# Designing a minibinder against RuvC

The target was crossover junction endodeoxyribonuclease RuvC from a SAR202 cluster bacterium.

Target sequence: MTQRVLGIDPGTLHLGYGLLEVDNWEGRYVTAGVLNAKKSLSLGERLHVIHAELLQLVESLHPDVIAVEEPFVPVQGAARGGPKANVRSAIAVGQAQAVALIAAAHYSLPVFRYAPSQVKSAVSGYGQSNKDQVATMVGLLLGLANPPEPADASDALAVALCYVQQERLKSLTGT

Starting minibinder: DDFIITLQHNLPVDKNAKLGVKILKFFYKRSKSKKTKKRIKELIKKLKKAKKKGKKYFKFTLEID

Computed backbone of the complex, before any changes:
């Protein structure tokens, strides 16, 4: 009945991870952190080292499930910053997400993907204002004395919490 | 300065100290760098001290070359 969920906040410079133990559809904080690739490395080098260290982390953390945030691609009303900026951002996140998918496949782990709006709703949909930080809400939901740091670690825990919320919803509708 | 990636980790010591030691030992065994191995040994000692002092959390940064 206890399940270990590793949430991933993908990035080519900073990849956040957060591990929850899930029991009765409630998540308990286990650990979290961030992999920071050296900025002077090329994109390919950054993806390579992040992948290598993520494999080490997955093996050591023993997750049962990996939850990953998807890239956001605006469908309508592209920002005034231009469609090229949106595409580059989505491509970078997608490249980092692929690293997480490959790592999960290496260990034959199931992967669940969530849109950023789903992740944000999971942590702020409990009646919180638009101005609440993800780290603050993650800390409250997990009963932590302080918000998890760095911010990428809290973002990854939010992805894991999104998994927990979605699985709980499935259990309520699957009677 | 000569690392290619760092791992920043936030560990709840009061409940998961054994996991923290396991993670650090795992990186120790896989590391090919004497510098990284020495750093990991230092982190394991600090983690055990943090547990003895009753600290709730242990944060560390591991530089990997």
């Amino acid at each position: 009945m206890t399940q270990r969920v590793l949430g991933i906040d993908p990035g080519t410079l900073h990849l956040g991870y957060g591990l929850l133990e899930v029991d009765n559809w409630e998540g308990r904080y286990v650990t979290a952190g961030v992999l920071n690739a050296k900025k002077s490395l090329s994109l390919g080098e950054r993806l390579h080292v992040i992948h290598a260290e993520l494999l080490q982390l997955v093996e050591s953390l023993h997750p049962d499930v990996i939850a990953v945030e998807e890239p956001f691609v605006p469908v309508q009303g592209a920002a005034r910053g231009g469609p090229k900026a949106n595409v580059r951002s989505a491509i970078a996140v997608g490249q980092a997400q692929a690293v997480a998918l490959i790592a999960a496949a290496h260990y034959s782990l199931p992967v669940f993907r969530y849109a950023p709006s789903q992740v944000k709703s999971a942590v702020s949909g409990y009646g919180q204002s638009n101005k609440d930080q993800v780290a603050t809400m993650v800390g409250l939901l997990l009963g932590l004395a302080n918000p998890p740091e760095p911010a990428d670690a809290s973002d990854a825990l939010a992805v894991a919490l999104c998994y927990v919320q979605q699985e709980r919803l499935k259990s309520l509708t699957g009677t | 300065d000569d690392f290619i990636i760092t791992l920043q980790h936030n560990l709840p010591v009061d409940k998961n100290a054994k996991l923290g030691v396991k993670i650090l030992k795992f990186f120790y065994k896989r590391s090919k760098s004497k510098k990284t191995k020495k750093r990991i040994k230092e982190l394991i000692k600090k983690l055990k001290k943090a547990k003895k002092k009753g600290k709730k959390y242990f944060k560390f940064t591991l530089e990997i070359d």

All structures and binding effects described here were computed, not measured.

## The binder's first strand

The first variant swapped binder Leu7 to Ile, and predicted affinity increased sharply. Leucine had packed against target Tyr17, Leu35 and Leu57, while isoleucine kept only the first two. Elsewhere, binder Asn10 gained a hydrogen bond to target Tyr29, and binder Leu19 reached target Leu61. Isoleucine's shape may have seated the strand better on this hydrophobic patch, though the local contacts did not explain so large a gain. This variant became the parent, the design on which further swaps were made.

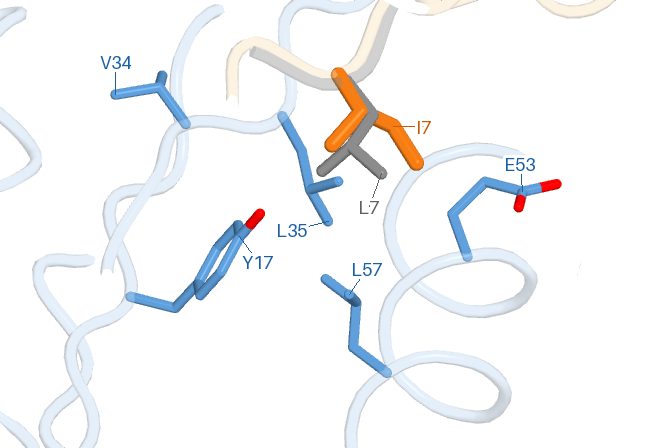
Leu7 to Ile near target Tyr17, Leu35 and Leu57, with the old side chain in gray, the new one in orange and target residues in blue. These views use one predicted model apiece and draw its polar contacts as dashes; only those that persist from model to model count as bonds in the text.

Changing Ile5 to Pro together with Lys59 to Arg made the modelled interaction far weaker, and no reliable bound structure emerged. Ile5 had rested against target Ala37, Val49, Ile50 and Glu53, while Lys59, on the binder's second strand, had formed a salt bridge with target Glu149. Proline was the likelier culprit, since it lacks a backbone NH and distorts strands, but neither swap was tested alone.

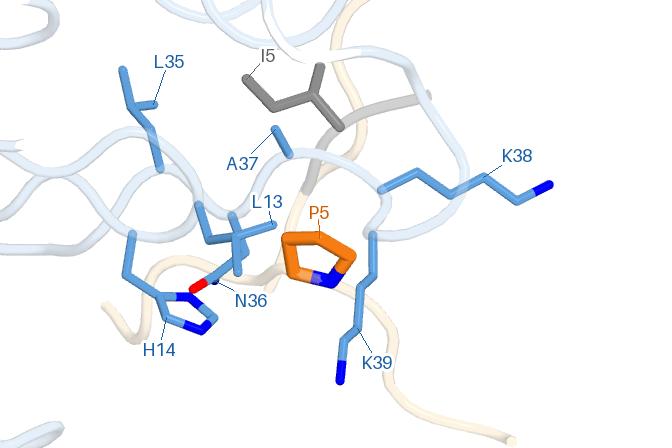
Ile5 to Pro, laid onto the parent's pose, near target Leu35, Asn36, Ala37 and Lys38.

The single swap of Leu11 to Asn also scored far below the parent and left the binder without a dependable placement. Leu11 had only grazed target Tyr29, Val30 and Thr31, so lost contacts offered little explanation. The leucine may instead have supported the binder's own fold.

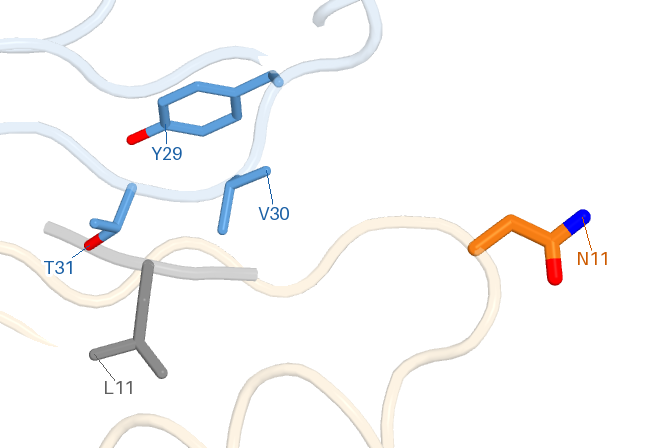
Leu11 to Asn, superimposed on the parent's pose, beside target Tyr29, Val30 and Thr31.

With Ile4 to Lys and Arg30 to Ser, predicted affinity increased. Lys4 retained the backbone hydrogen bond to target Lys38 and the packing on Val49, and it also reached Leu41, a contact suited to lysine's long hydrocarbon stem. On the binder's helix, Ser30 still touched target Gln56 but lacked the arginine's hydrogen bond. Nearby, binder Lys22 met target Ser60, and binder Phe27 met target Glu53. The credit could not be divided, and both swaps entered the parent.

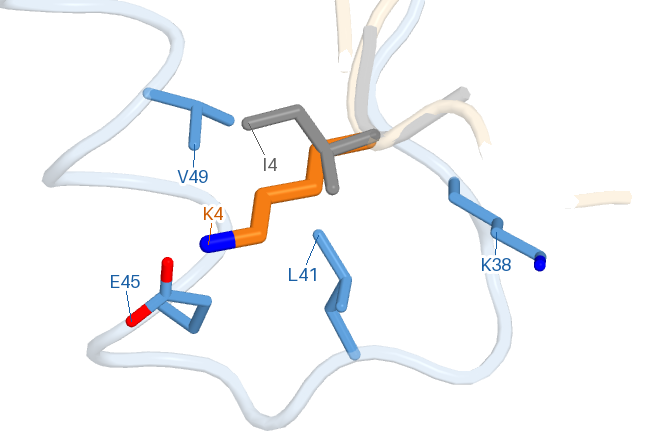
Ile4 to Lys among target Lys38, Leu41, Glu45 and Val49.

## The loop and neighboring strand positions

Swapping Lys15 to Glu was expected to hurt binding badly. This loop lysine had made no lasting contact with the target, whereas glutamate formed a salt bridge with target Arg28. However, the helix contacts from binder Lys22 to target Ser60 and from binder Phe27 to target Glu53 disappeared. The size of the drop had no clear cause, but an appealing new charge pair had not been enough.

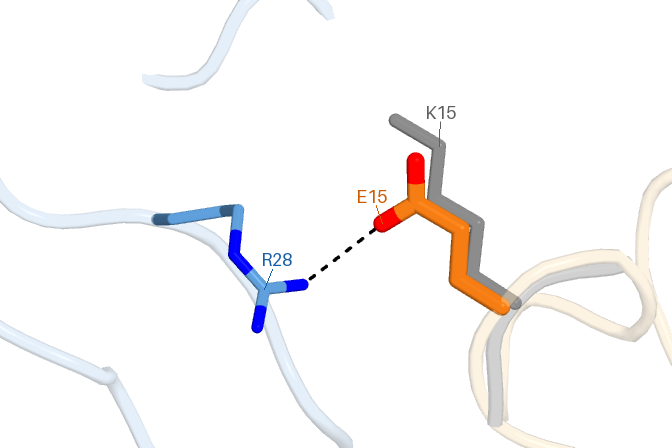
Lys15 to Glu beside target Arg28.

A variant combining Phe3 to Ser with Leu11 to Ile scored far below the parent. Phe3, in the loop ahead of the first strand, had packed on target Lys38, which serine scarcely reached. Ile11 settled against target Thr31, but hydrogen bonds from binder Thr6 to target Asn36 and from binder Asn10 to the backbone of target Glu149 were lost. Either swap could have disturbed the strand.

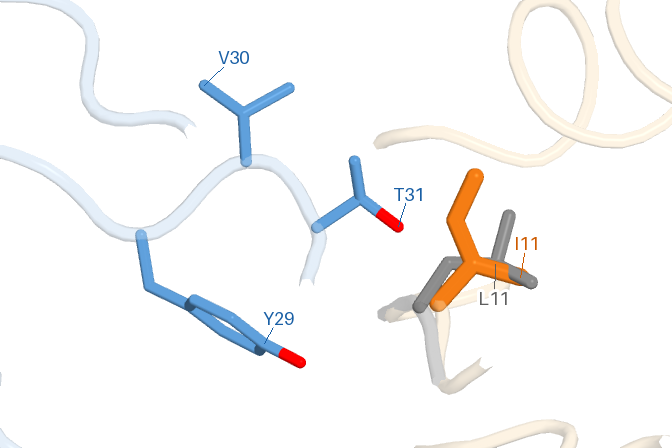
Leu11 to Ile next to target Tyr29, Val30 and Thr31.

When Ile5 to Leu accompanied Leu11 to Ile, the modelled interaction got much weaker. Leu5 kept target Val49, Ile50 and Glu53 while trading Ala37 for Leu35. Ile11 again touched target Thr31, and the bond from binder Asn10 to target Glu149 again vanished. Every variant that replaced Leu11 had now fared poorly, which suggested a need for leucine there, although the isoleucine was never tested by itself.

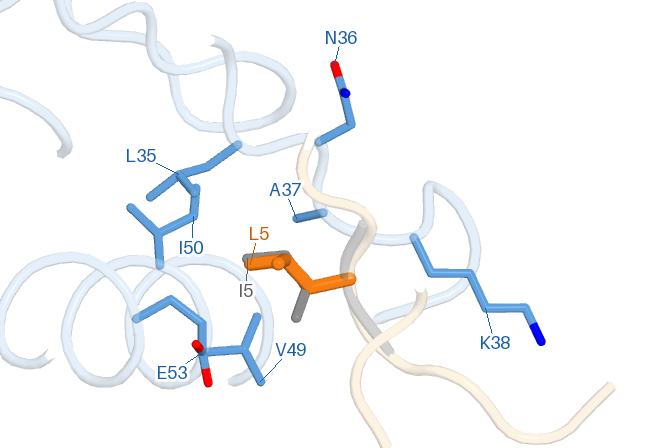
Ile5 to Leu amid target Leu35, Ala37, Val49, Ile50 and Glu53.

## The middle of the strand and the helix face

Predicted affinity decreased steeply with Gln8 to Thr and Phe26 to Ser. Thr8 preserved the backbone pairing with target Val34 and the packing on Pro150, but the shorter side chain lost glutamine's hydrogen bond to Asn36. On the helix, Phe26 had lain against target Glu59 and Ser60, and serine instead hydrogen-bonded to Gln56 and Ser60. These contacts did not reveal which swap cost more.

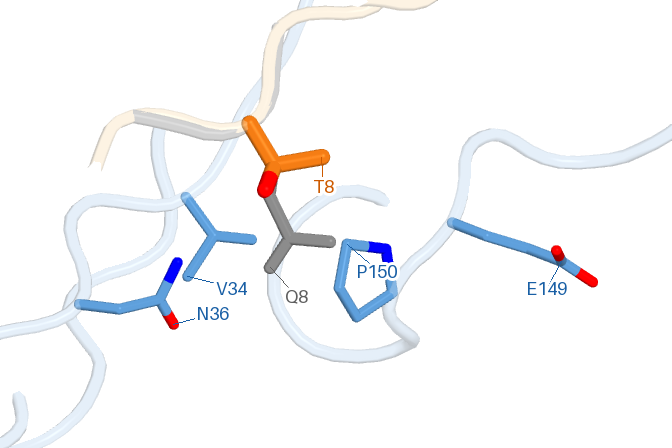
Gln8 to Thr near target Val34, Asn36 and Pro150.

Pairing Asn10 to His with Phe26 to Ser made the modelled interaction stronger. His10 kept the backbone hydrogen bonds to target Tyr29, Thr31 and Ala32. It gave up asparagine's bond to Glu149, but gained a hydrogen bond to Tyr29 and packed against Tyr29 and Pro148, as befits a flat, polar ring. Binder Ser26 and Ser30 both hydrogen-bonded to target Gln56. Both swaps were carried forward. Since Ser26 was acceptable here, Thr8 became the main suspect in the previous variant.

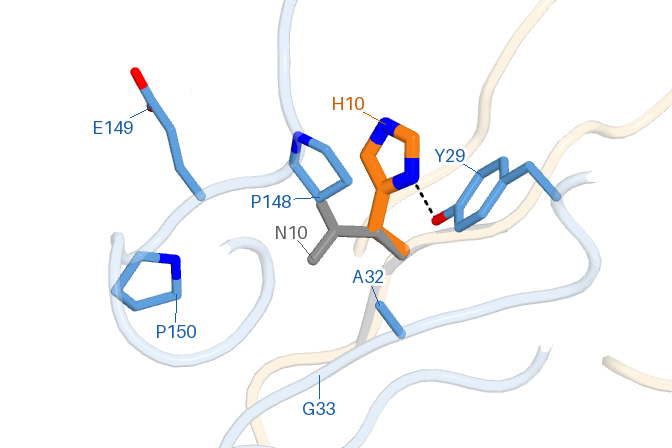
Asn10 to His near target Tyr29, Ala32, Pro148 and Glu149.

Reverting His10 to Asn while changing Ser26 to Ala left predicted affinity about level. Asn10 lost the ring's contacts and recovered its bond to the backbone of target Glu149. Ala26 hardly touched target Gln56 and Ser60, and binder Asp2 gained a salt bridge with target Lys38. Neither the histidine nor the serine's hydroxyl therefore seemed essential, and the earlier gain may have owed something to removing the bulky Phe26. The parent stayed unchanged.

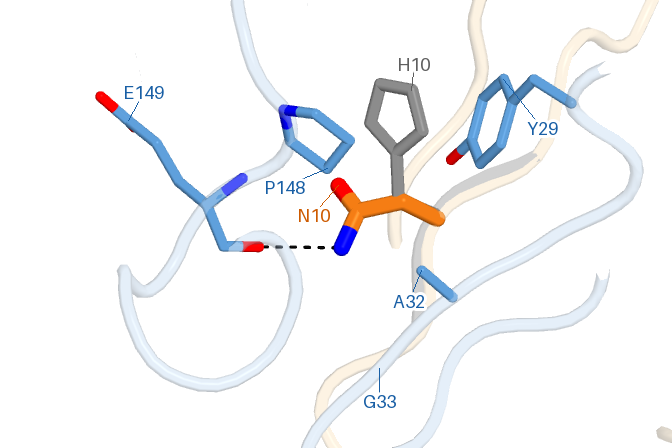
His10 to Asn near target Tyr29, Ala32, Pro148 and Glu149.

## The start of the strand

Lys4 to Arg with Ile5 to Thr scored about the same as the parent and was not adopted. In this parent, Lys4 packed on target Leu41 and Val49 and formed a salt bridge with Glu45, but arginine kept only the backbone bond to Lys38. Thr5 lost target Ile50 and added a hydrogen bond to Glu53. Threonine branches close to the backbone, as isoleucine does, so it may have preserved the strand's shape while its hydroxyl offset some lost packing.

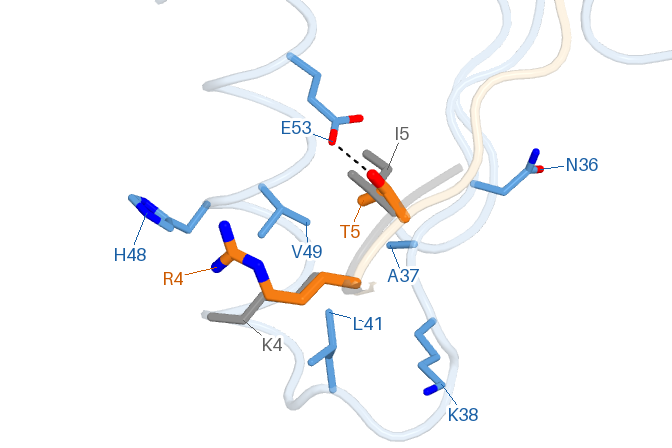
Lys4 to Arg and Ile5 to Thr near target Lys38, Leu41, Val49 and Glu53.

The combination of Phe3 to Leu and Lys4 to His was expected to hurt substantially. Where Phe3 had only brushed target Lys38, Leu3 packed on Glu45 and Val49. His4 lay against target Lys38, keeping the backbone bond but losing Leu41, Val49 and the salt bridge. Binder Ile5 also lost target Ala37, and binder Thr6 lost its hydrogen bond to target Asn36. Arginine had shed the same lysine contacts without a net penalty, so a wider shift of this end of the strand seemed the better explanation.

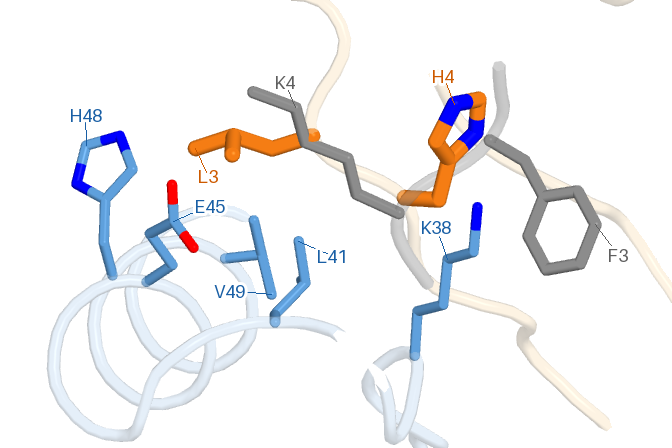
Phe3 to Leu and Lys4 to His near target Lys38, Leu41, Glu45 and Val49.

## Around the central hydrophobic patch

Changing Ile7 to Leu and His10 to Val decreased predicted affinity. Leu7 held on to target Tyr17 and Leu35 but lost Leu57, which isoleucine reached in this parent. Val10 maintained the backbone bonds without the ring's contacts to target Tyr29 and Pro148. The result agreed with the earlier preference for isoleucine over leucine, though valine may have contributed.

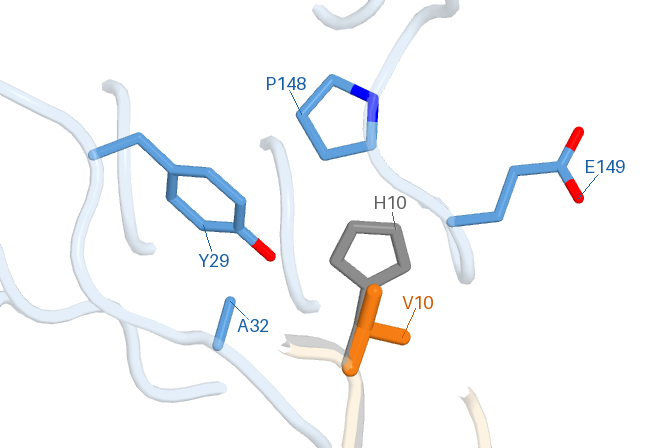
His10 to Val near target Tyr29, Ala32 and Pro148.

The modelled interaction was essentially unchanged by Gln8 to Phe with Ser26 to Arg, and neither was kept. Phe8 retained the pairing with target Val34 and the packing on Pro150, but lost the hydrogen bond to Asn36. Arg26 exchanged serine's hydrogen bonds to target Gln56 for packing there and a salt bridge with Glu59. That bridge may have offset a loss. Alternatively, position 8 could do without its bond to Asn36, leaving the poor showing of the Thr8 variant unexplained.

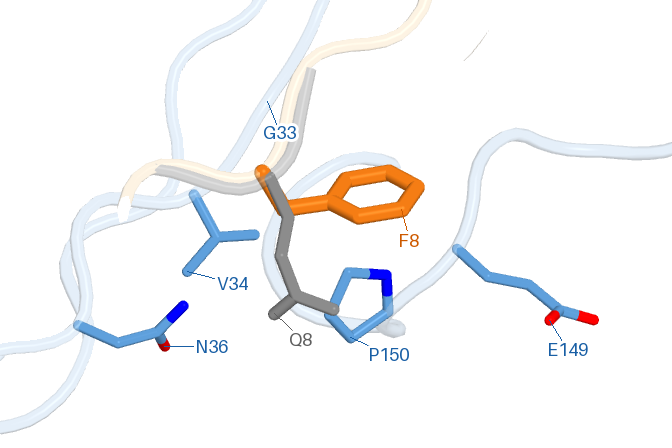
Gln8 to Phe near target Val34, Asn36 and Pro150.

Ile7 to Met together with Lys22 to Val scored on a par with the parent, which remained in place. Flexible methionine covered the same target residues as isoleucine: Tyr17, Leu35 and Leu57. On the helix, Lys22 had hydrogen-bonded to target His62 and the backbone of Ser60, whereas valine made only glancing contact with Ser60. Those polar bonds appeared dispensable, unless methionine compensated for them.

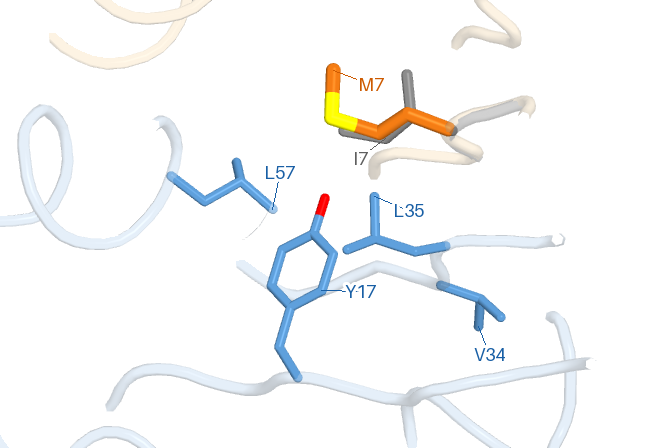
Ile7 to Met against target Tyr17, Leu35 and Leu57.

With Lys4 to Phe and Ile7 to Phe, predicted affinity fell a long way. Phe4 kept the backbone bond to target Lys38 and the packing on Leu41 and Val49, but could not form the salt bridge with Glu45. Phe7 touched the same residues as isoleucine, while binder Ile5 lost target Ala37. With so few contacts changed, crowding by one or both rigid rings was a plausible cause.

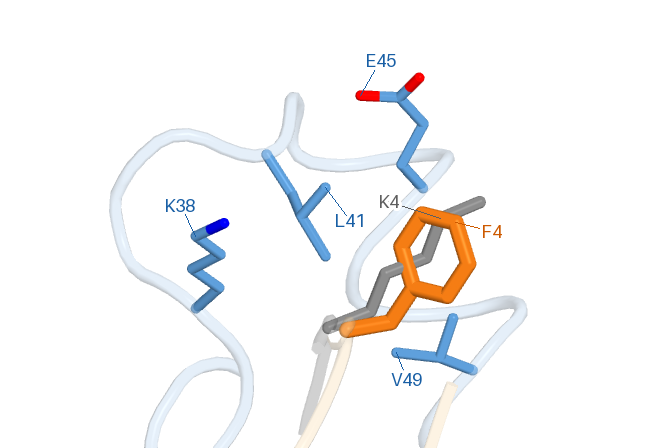
Lys4 to Phe among target Lys38, Leu41, Glu45 and Val49.

On its own, Ile7 to Lys made the modelled interaction far weaker, yielding no trustworthy complex. Isoleucine had nestled against target Tyr17, Leu35 and Leu57. Lysine would have brought a charge into that hydrophobic patch, where burying it was probably too costly.

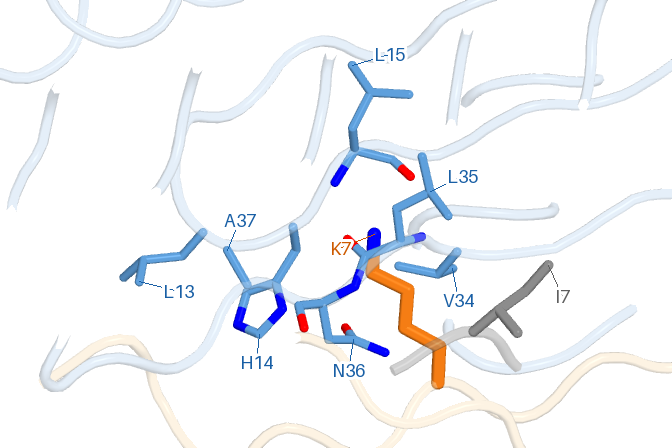
Ile7 to Lys, overlaid on the parent's pose, near target Val34, Leu35 and Asn36.

## What RuvC wants from a binder

The best design carried five swaps: Ile4 to Lys, Leu7 to Ile, Asn10 to His, Phe26 to Ser and Arg30 to Ser. It scored far above the starting minibinder, and its interface was predicted with confidence.

Best design: DDFKITIQHHLPVDKNAKLGVKILKSFYKSSKSKKTKKRIKELIKKLKKAKKKGKKYFKFTLEID

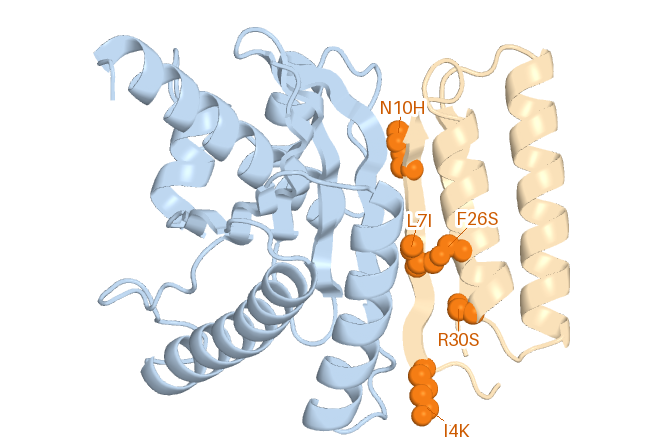
The whole final complex, with the target in pale blue, the binder in pale orange and side chains that differ from the start as orange spheres.

The predictions favored a binder strand paired along the target's edge, with backbone hydrogen bonds from binder positions 4, 6, 8 and 10 to target Lys38, Asn36, Val34 and Ala32. The clearest side-chain preference was at binder position 7, where target Tyr17, Leu35 and Leu57 suited isoleucine or possibly methionine. Binder position 5 accepted isoleucine or threonine against target Val49 and Glu53. Position 4 did best with a long, positively charged side chain, position 8 accommodated glutamine or phenylalanine, and position 10 took histidine or asparagine. Binder His9, never varied, hydrogen-bonded to target Tyr17 and Thr31.

On the binder's helix, Leu19, Ile23 and Phe27 covered target Leu61 and Leu57, though they too went untested. The polar rim around target Gln56 was more forgiving in the models, allowing serine, alanine or arginine at binder position 26 and serine at 30.

The predictions argued most directly against lysine at binder position 7, asparagine at 11 and glutamate at 15. Evidence from paired swaps also favored keeping Phe3 and Leu11, and avoiding proline at 5, threonine at 8 and aromatic rings at 4 and 7.